# Shaping a minibinder for a PTS EIIB domain

The starting design is an 85-residue minibinder that lays two helices against its target, a PTS EIIB type-2 domain-containing protein from Gammaproteobacteria. All structures and binding effects here are computed rather than measured.

Target: MMKGLIVCRTGMGSSLMLKIKAQKIIDKHGWDIELEHDVLSGLATWQGIDFVLTMRDLTDEIEAAGFKAIGITDLMNSEEMETALISVIQGN

Starting binder: PSLEEILKMKMRELMRQFEYYHRFYEEAKRRGDKEAVRRLEKILKKLVDKLDVVYEAEQAVKRGEDGGGGVEEALAKVLFLLFFN

Predicted complex (target, then binder):
């Protein structure tokens, strides 16, 4: 069981949208991943997170806070998100 | 307006609807109304499905303006999803 956190800079709406999209991909593949979502200001409160899925422009900041960050560039691009999640599963 | 512009307009409309229901979703969560949360989450999930279909149609139009067949199929999916759901 991996635990992932979806993070956007300020919008709980956009983080929820990304979580919904990511969950569809996880369900399609049957991966053992649990997801939560939050905004960047809430990041420090989370523990036990194996990876953070986020927009590319936040990855340096999230890594500086001590989390493994996976960045995407287009929140609507499901192929990009699927590739990012495959990378997580493969240990990259 | 071009087909691409029409699809972009539909994307914006669906995003507006998502934001509208998302505000109610957050309020329902704050007040602990589990039934409202469940109902609103269902609506938001359907909106994401529609956003995905329209986005794929927009991408198909960008890729295959000359190819024809892919664009027609993408438009059929958009029309089916939006009119029969």
């Amino acid at each position: 069981m991996m635990k992932g956190l979806i993070v956007c800079r300020t919008g709980m709406g956009s983080s929820l949208m990304l979580k919904i999209k990511a969950q569809k991909i996880i369900d399609k593949h049957g991966w053992d991943i649990e997801l939560e979502h939050d905004v960047l200001s809430g990041l420090a409160t989370w523990q036990g997170i194996d990876f953070v899925l986020t927009m590319r422009d936040l990855t340096d900041e999230i890594e500086a806070a001590g989390f493994k960050a996976i960045g995407i560039t287009d929140l609507m691009n499901s192929e990009e998100m699927e590739t990012a999640l495959i990378s997580v599963i493969q240990g990259n | 307006p071009s087909l691409e512009e029409i699809l972009k307009m539909k994307m914006r409309e669906l995003m507006r609807q998502f934001e509208y229901y998302h505000r109610f979703y957050e309020e329902a969560k704050r007040r602990g109304d589990k039934e409202a949360v469940r109902r609103l989450e269902k609506i938001l999930k359907k909106l994401v499905d529609k956003l995905d279909v329209v986005y794929e149609a927009e991408q198909a139009v960008k890729r295959g303006e000359d190819g024809g067949g892919g664009v027609e199929e993408a438009l059929a999916k958009v029309l089916f999803l939006l009119f029969f759901n």

On the binder's first helix, M11, M15, F18, H22 and Y25 cover a largely nonpolar surface formed by target M12, G13, L16, M17 and M76. On the second, K45, V48 and L51 rest against target M17, I20 and K21. Binder D49 forms a salt bridge with target K24, and D52 with both K21 and K24. Binder Y55 hydrogen-bonds to target D74 and lies against M76 and N77.

Each mutant is compared with its parent, the best design so far.

## H22S/D52N/Y55D

Q: Could H22S/D52N/Y55D weaken the interaction with the target?

A: Yes, it likely weakens it greatly. Serine loses the histidine's hydrogen bond to the target's G13 backbone. Neutral N52 trades salt bridges with target K21 and K24 for a hydrogen bond to K21, and D55 retains only target M76. Binder E26 gains a hydrogen bond to target H37, apparently too little compensation.

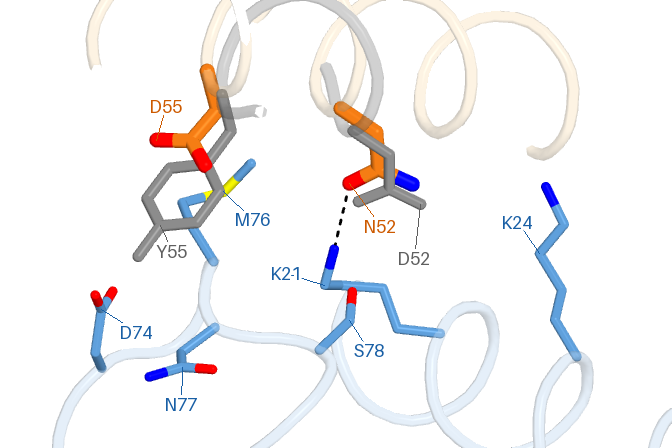
D52N/Y55D near target K21, K24, D74 and M76, with old side chains gray, new ones orange and target residues blue. In every panel, a dashed line is a polar contact in that particular model; the description keeps to bonds found in a majority of the models.

## M15F/E41L

Q: Up, down, or flat: binding after M15F/E41L?

A: Up, by prediction, and this becomes the parent. Binder M15 reaches only target M17, whereas F15 also reaches L75 and M76. The ring plausibly fills this hydrophobic patch better, though L41, which now grazes target L16 and I20, may contribute.

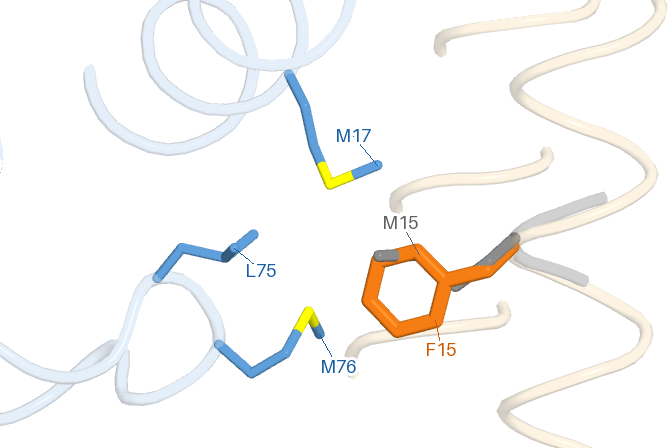
M15F beside target M17, L75 and M76.

## F15W/D49Q/Y55T

Q: Does F15W/D49Q/Y55T leave binding intact?

A: No, it is predicted to impair binding severely. No reliable bound arrangement emerges, so only the parent's contacts offer clues. Tryptophan may crowd the patch around target M17, glutamine lacks the charge that pairs with target K24, and threonine is probably too short to reach target D74.

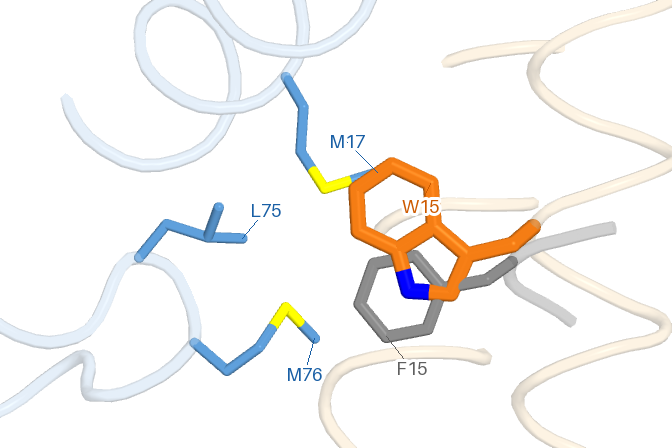
F15W with target M17, L75 and M76.

## F15D/L41Q/D52P

Q: Could F15D/L41Q/D52P weaken the interaction?

A: Yes, a large loss is expected, and the binder's placement becomes uncertain. Aspartate puts a charge where binder F15 meets hydrophobic side chains. Proline removes the partner of target K21 and K24 and may distort the second helix.

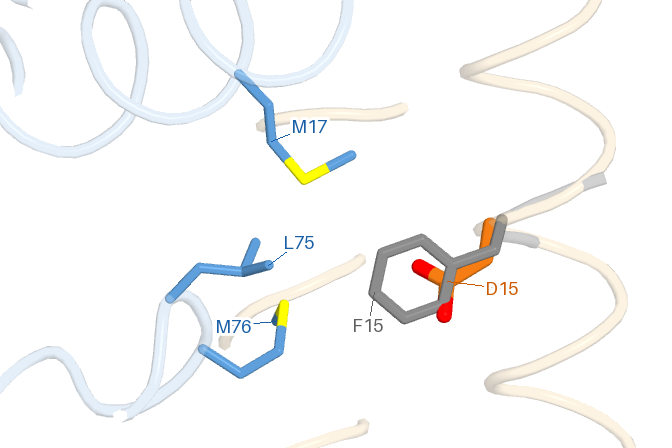
F15D overlaid on the parent's pose, near target M17, L75 and M76.

## F15Y/E26K

Q: Is binding up, down, or flat after F15Y/E26K?

A: Flat in the model, so the parent stays. Binder Y15 keeps target M17 and M76 but loses L75, while K26 gains a hydrogen bond to the target's G11 backbone. A similar ring seems tolerated at position 15, although the two replacements could offset each other.

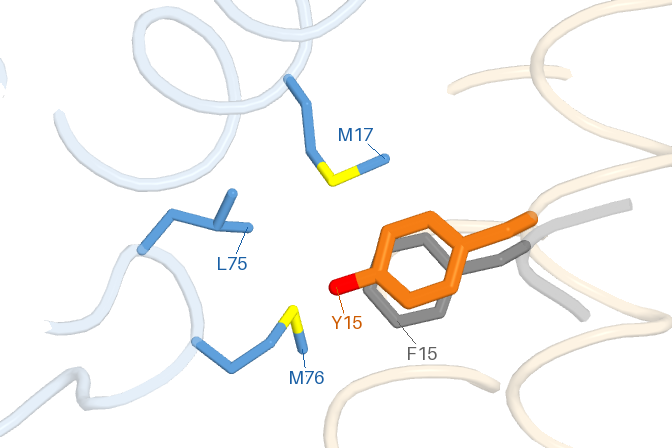
F15Y beside target M17, L75 and M76.

## E19R/V53D

Q: Does E19R/V53D leave binding intact?

A: Yes, and predicted binding improves, so both replacements carry forward. The contacts do not explain why. Binder R19 only brushes target M12, position 53 makes no lasting contact before or after, and binder M11 loses its contact with target M76.

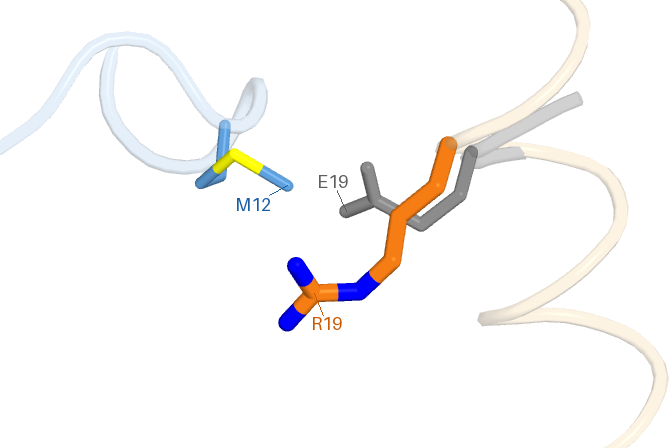
E19R near target M12.

## K29W/L44W

Q: Could K29W/L44W loosen the hold on the target?

A: Yes, it likely loosens it a great deal. Binder W44 settles against target L16, where leucine only skims L16 and I20, and W29 loses a faint contact with target H37. These small shifts hardly account for the drop; two bulky rings may be difficult to accommodate.

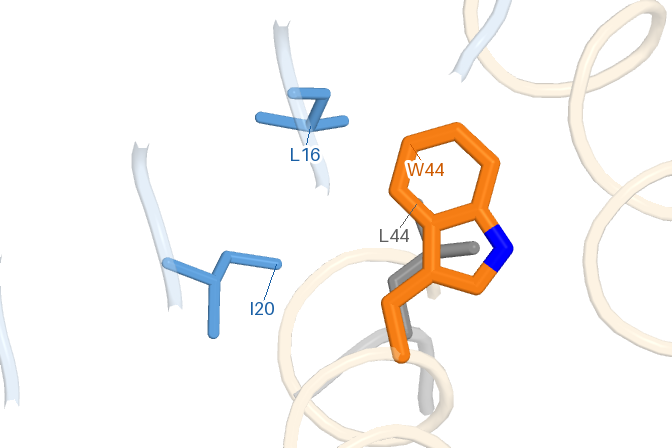
L44W with target L16 and I20.

## H22A/K34R/L40Y

Q: Up, down, or flat: binding after H22A/K34R/L40Y?

A: Flat, as computed, and the parent is retained. Alanine gives up most of the histidine's packing against target G13 and L16, while binder positions 34 and 40 stay off the interface. New contacts may compensate: binder F18 reaches target I20, and binder E26 engages target M12 and H37.

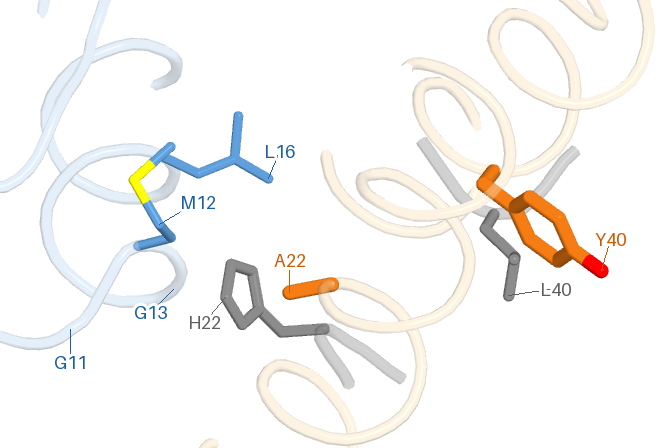
H22A/L40Y, shown with target G11, M12, G13 and L16.

## F18P/K45V/Y55K

Q: Does F18P/K45V/Y55K preserve binding?

A: No, predicted binding falls sharply, with no trustworthy docked structure. Proline removes the ring covering target G13 and M17 and probably disrupts the first helix. Valine shortens the side chain lying on target I20, and lysine replaces the ring against target M76 and N77.

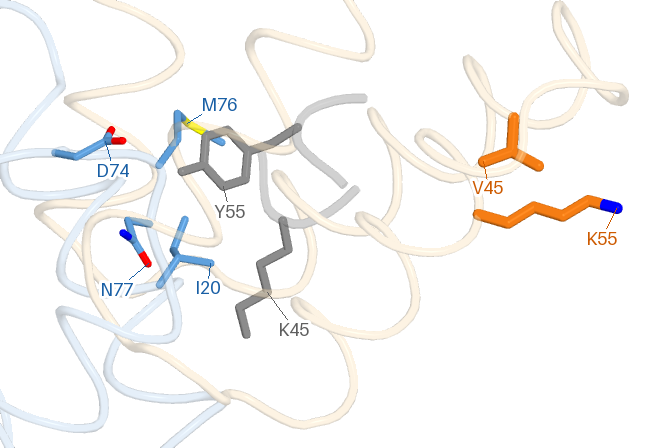
Y55K/K45V superimposed on the parent's pose, near target I20, D74, M76 and N77.

## K29H/L51F

Q: Could K29H/L51F weaken the interaction?

A: Yes, it likely weakens it. Binder H29 makes no stable contact, and F51 adds target M76 to the existing contact with M17. However, binder F15 loses target L75, and Y55 loses its hydrogen bond to target D74. The larger ring may gain its contact by displacing its neighbors.

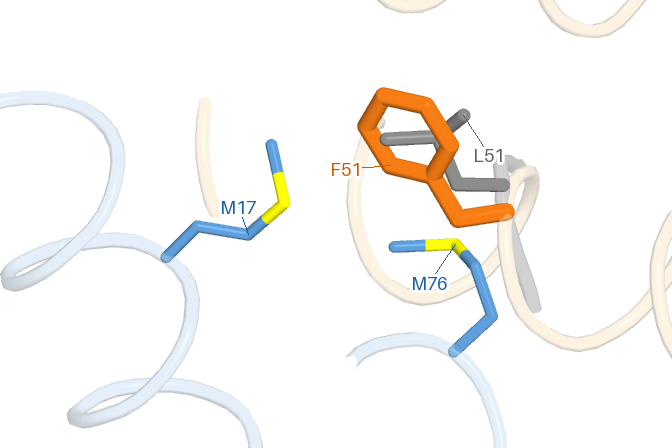
L51F beside target M17 and M76.

## R19F/K45R/E65G

Q: Does binding go up, go down, or stay flat with R19F/K45R/E65G?

A: Up, the model predicts, and all three replacements enter the parent. Where binder R19 merely grazes target M12, F19 lies against G13 and M17. Glycine has no side chain, so a flat ring can approach the backbone closely. That is a plausible source of the gain, though not an isolated one: R45 still rests on target I20, and G65 stays off the interface.

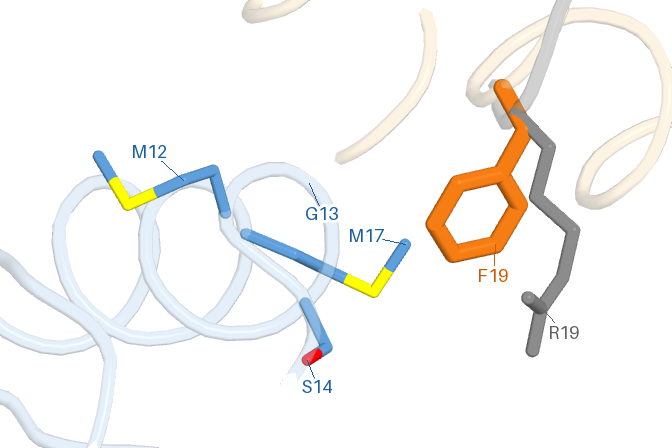
R19F with target M12, G13, S14 and M17.

## F15M/F19Q/A60E

Q: Does F15M/F19Q/A60E leave binding intact?

A: No, it is expected to impair binding. Binder M15 keeps target M17 but loses M76, Q19 gives up target G13 and M17 for a light touch on M12, and E60 makes no persistent contact. This supports the value of the two rings without separating their contributions.

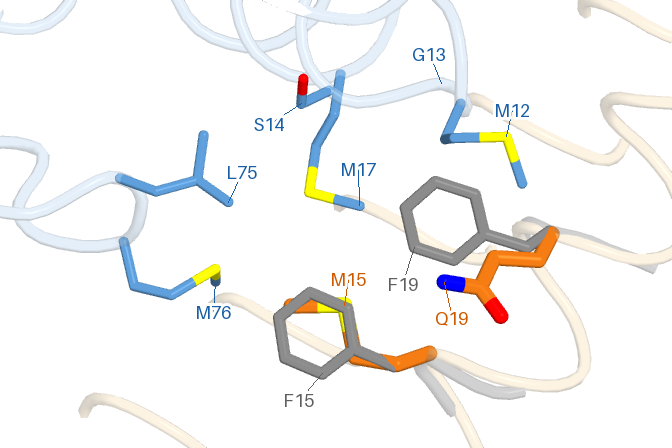
F15M/F19Q near target M12, G13, M17 and M76.

## L41R/V48N/D49N

Q: Could L41R/V48N/D49N weaken the interaction?

A: Yes, the predicted weakening is large, and the binder cannot be placed reliably. N48 puts a polar amide where valine meets target I20 and K21, while N49 cannot form the salt bridge with target K24. R41 adds positive charge near nonpolar target L16 and I20, another possible mismatch.

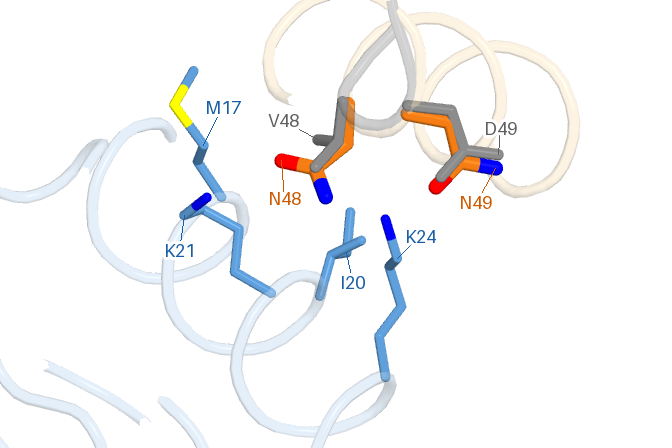
V48N/D49N overlaid on the parent's pose, with target M17, I20, K21 and K24.

## Y25F/Y55I

Q: Up, down, or flat: binding after Y25F/Y55I?

A: Far down, by prediction. Binder F25 keeps the contact with target L16, but I55 loses target N77 and the hydrogen bond to D74, retaining only M76. Position 55 is thus the likelier cause, although both tyrosines change together.

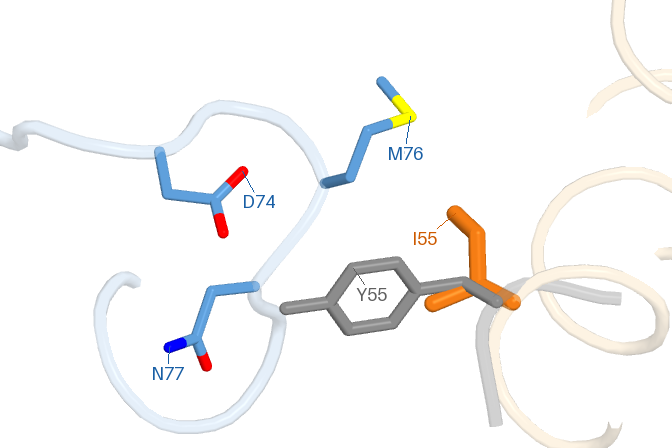
Y55I beside target D74, M76 and N77.

## H22F/D49S/Y55F

Q: Does H22F/D49S/Y55F leave binding intact?

A: No, modelled binding declines. Both new rings still pack against the target, yet each replacement removes a polar link: F22 the hydrogen bond to the target's G13 backbone, S49 the salt bridge with K24, and F55 the hydrogen bond to D74. Packing alone apparently cannot make up for them.

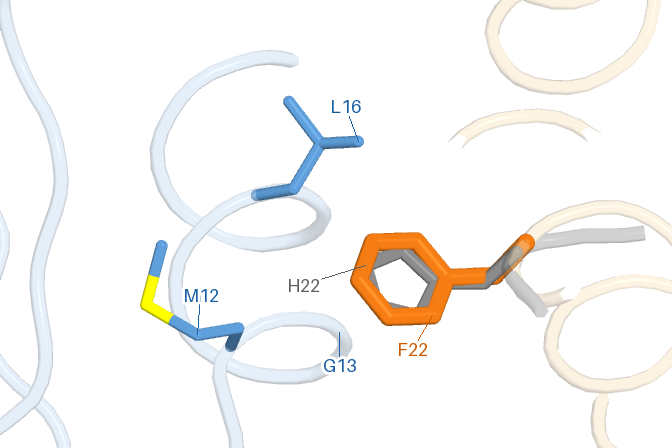
H22F with target M12, G13 and L16.

## R45K/L51Y

Q: Could R45K/L51Y weaken the interaction with the target?

A: Yes, it likely weakens it greatly. Binder K45 lies on target I20 just as arginine does, but Y51 leaves target M17 for M76. As with L51F, an aromatic ring may be too large for the space that leucine occupies.

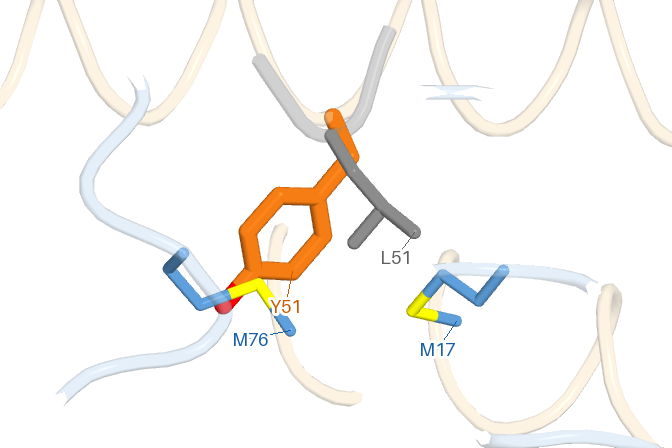
L51Y near target M17 and M76.

## What this target wants from a binder

The best design carries M15F/E19F/E41L/K45R/V53D/E65G and is predicted to bind far better than the start, with a confidently modelled interface.

Final binder: PSLEEILKMKMRELFRQFFYYHRFYEEAKRRGDKEAVRRLLKILRKLVDKLDDVYEAEQAVKRGGDGGGGVEEALAKVLFLLFFN

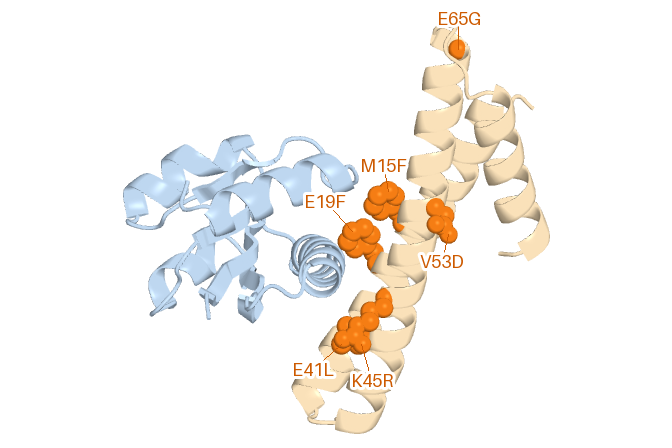
The final complex, with the target pale blue, the binder pale orange and side chains that differ from the start as orange spheres.

The predictions favor a hydrophobic center built around target G13, M17 and M76, covered by binder F15, F18 and F19, with leucine at 51. Tyrosine also seems acceptable at 15. Alongside, binder Y25 covers target L16, while V48 and a long side chain at 45, lysine or arginine, cover target I20.

Around that center, they favor matched polar groups: acidic D49 and D52 facing target K21 and K24, and Y55, whose ring meets target M76 and N77 while it hydrogen-bonds to D74. Binder H22 bonds to the target backbone but appears more negotiable, since one mutant with alanine there holds level.

They disfavor mutants that strip those acids, replace Y55, put charged or small polar groups in the hydrophobic center, insert proline into the helices, or add bulky rings at 44 or 51. Because every mutant combines replacements, each single-position preference remains an inference.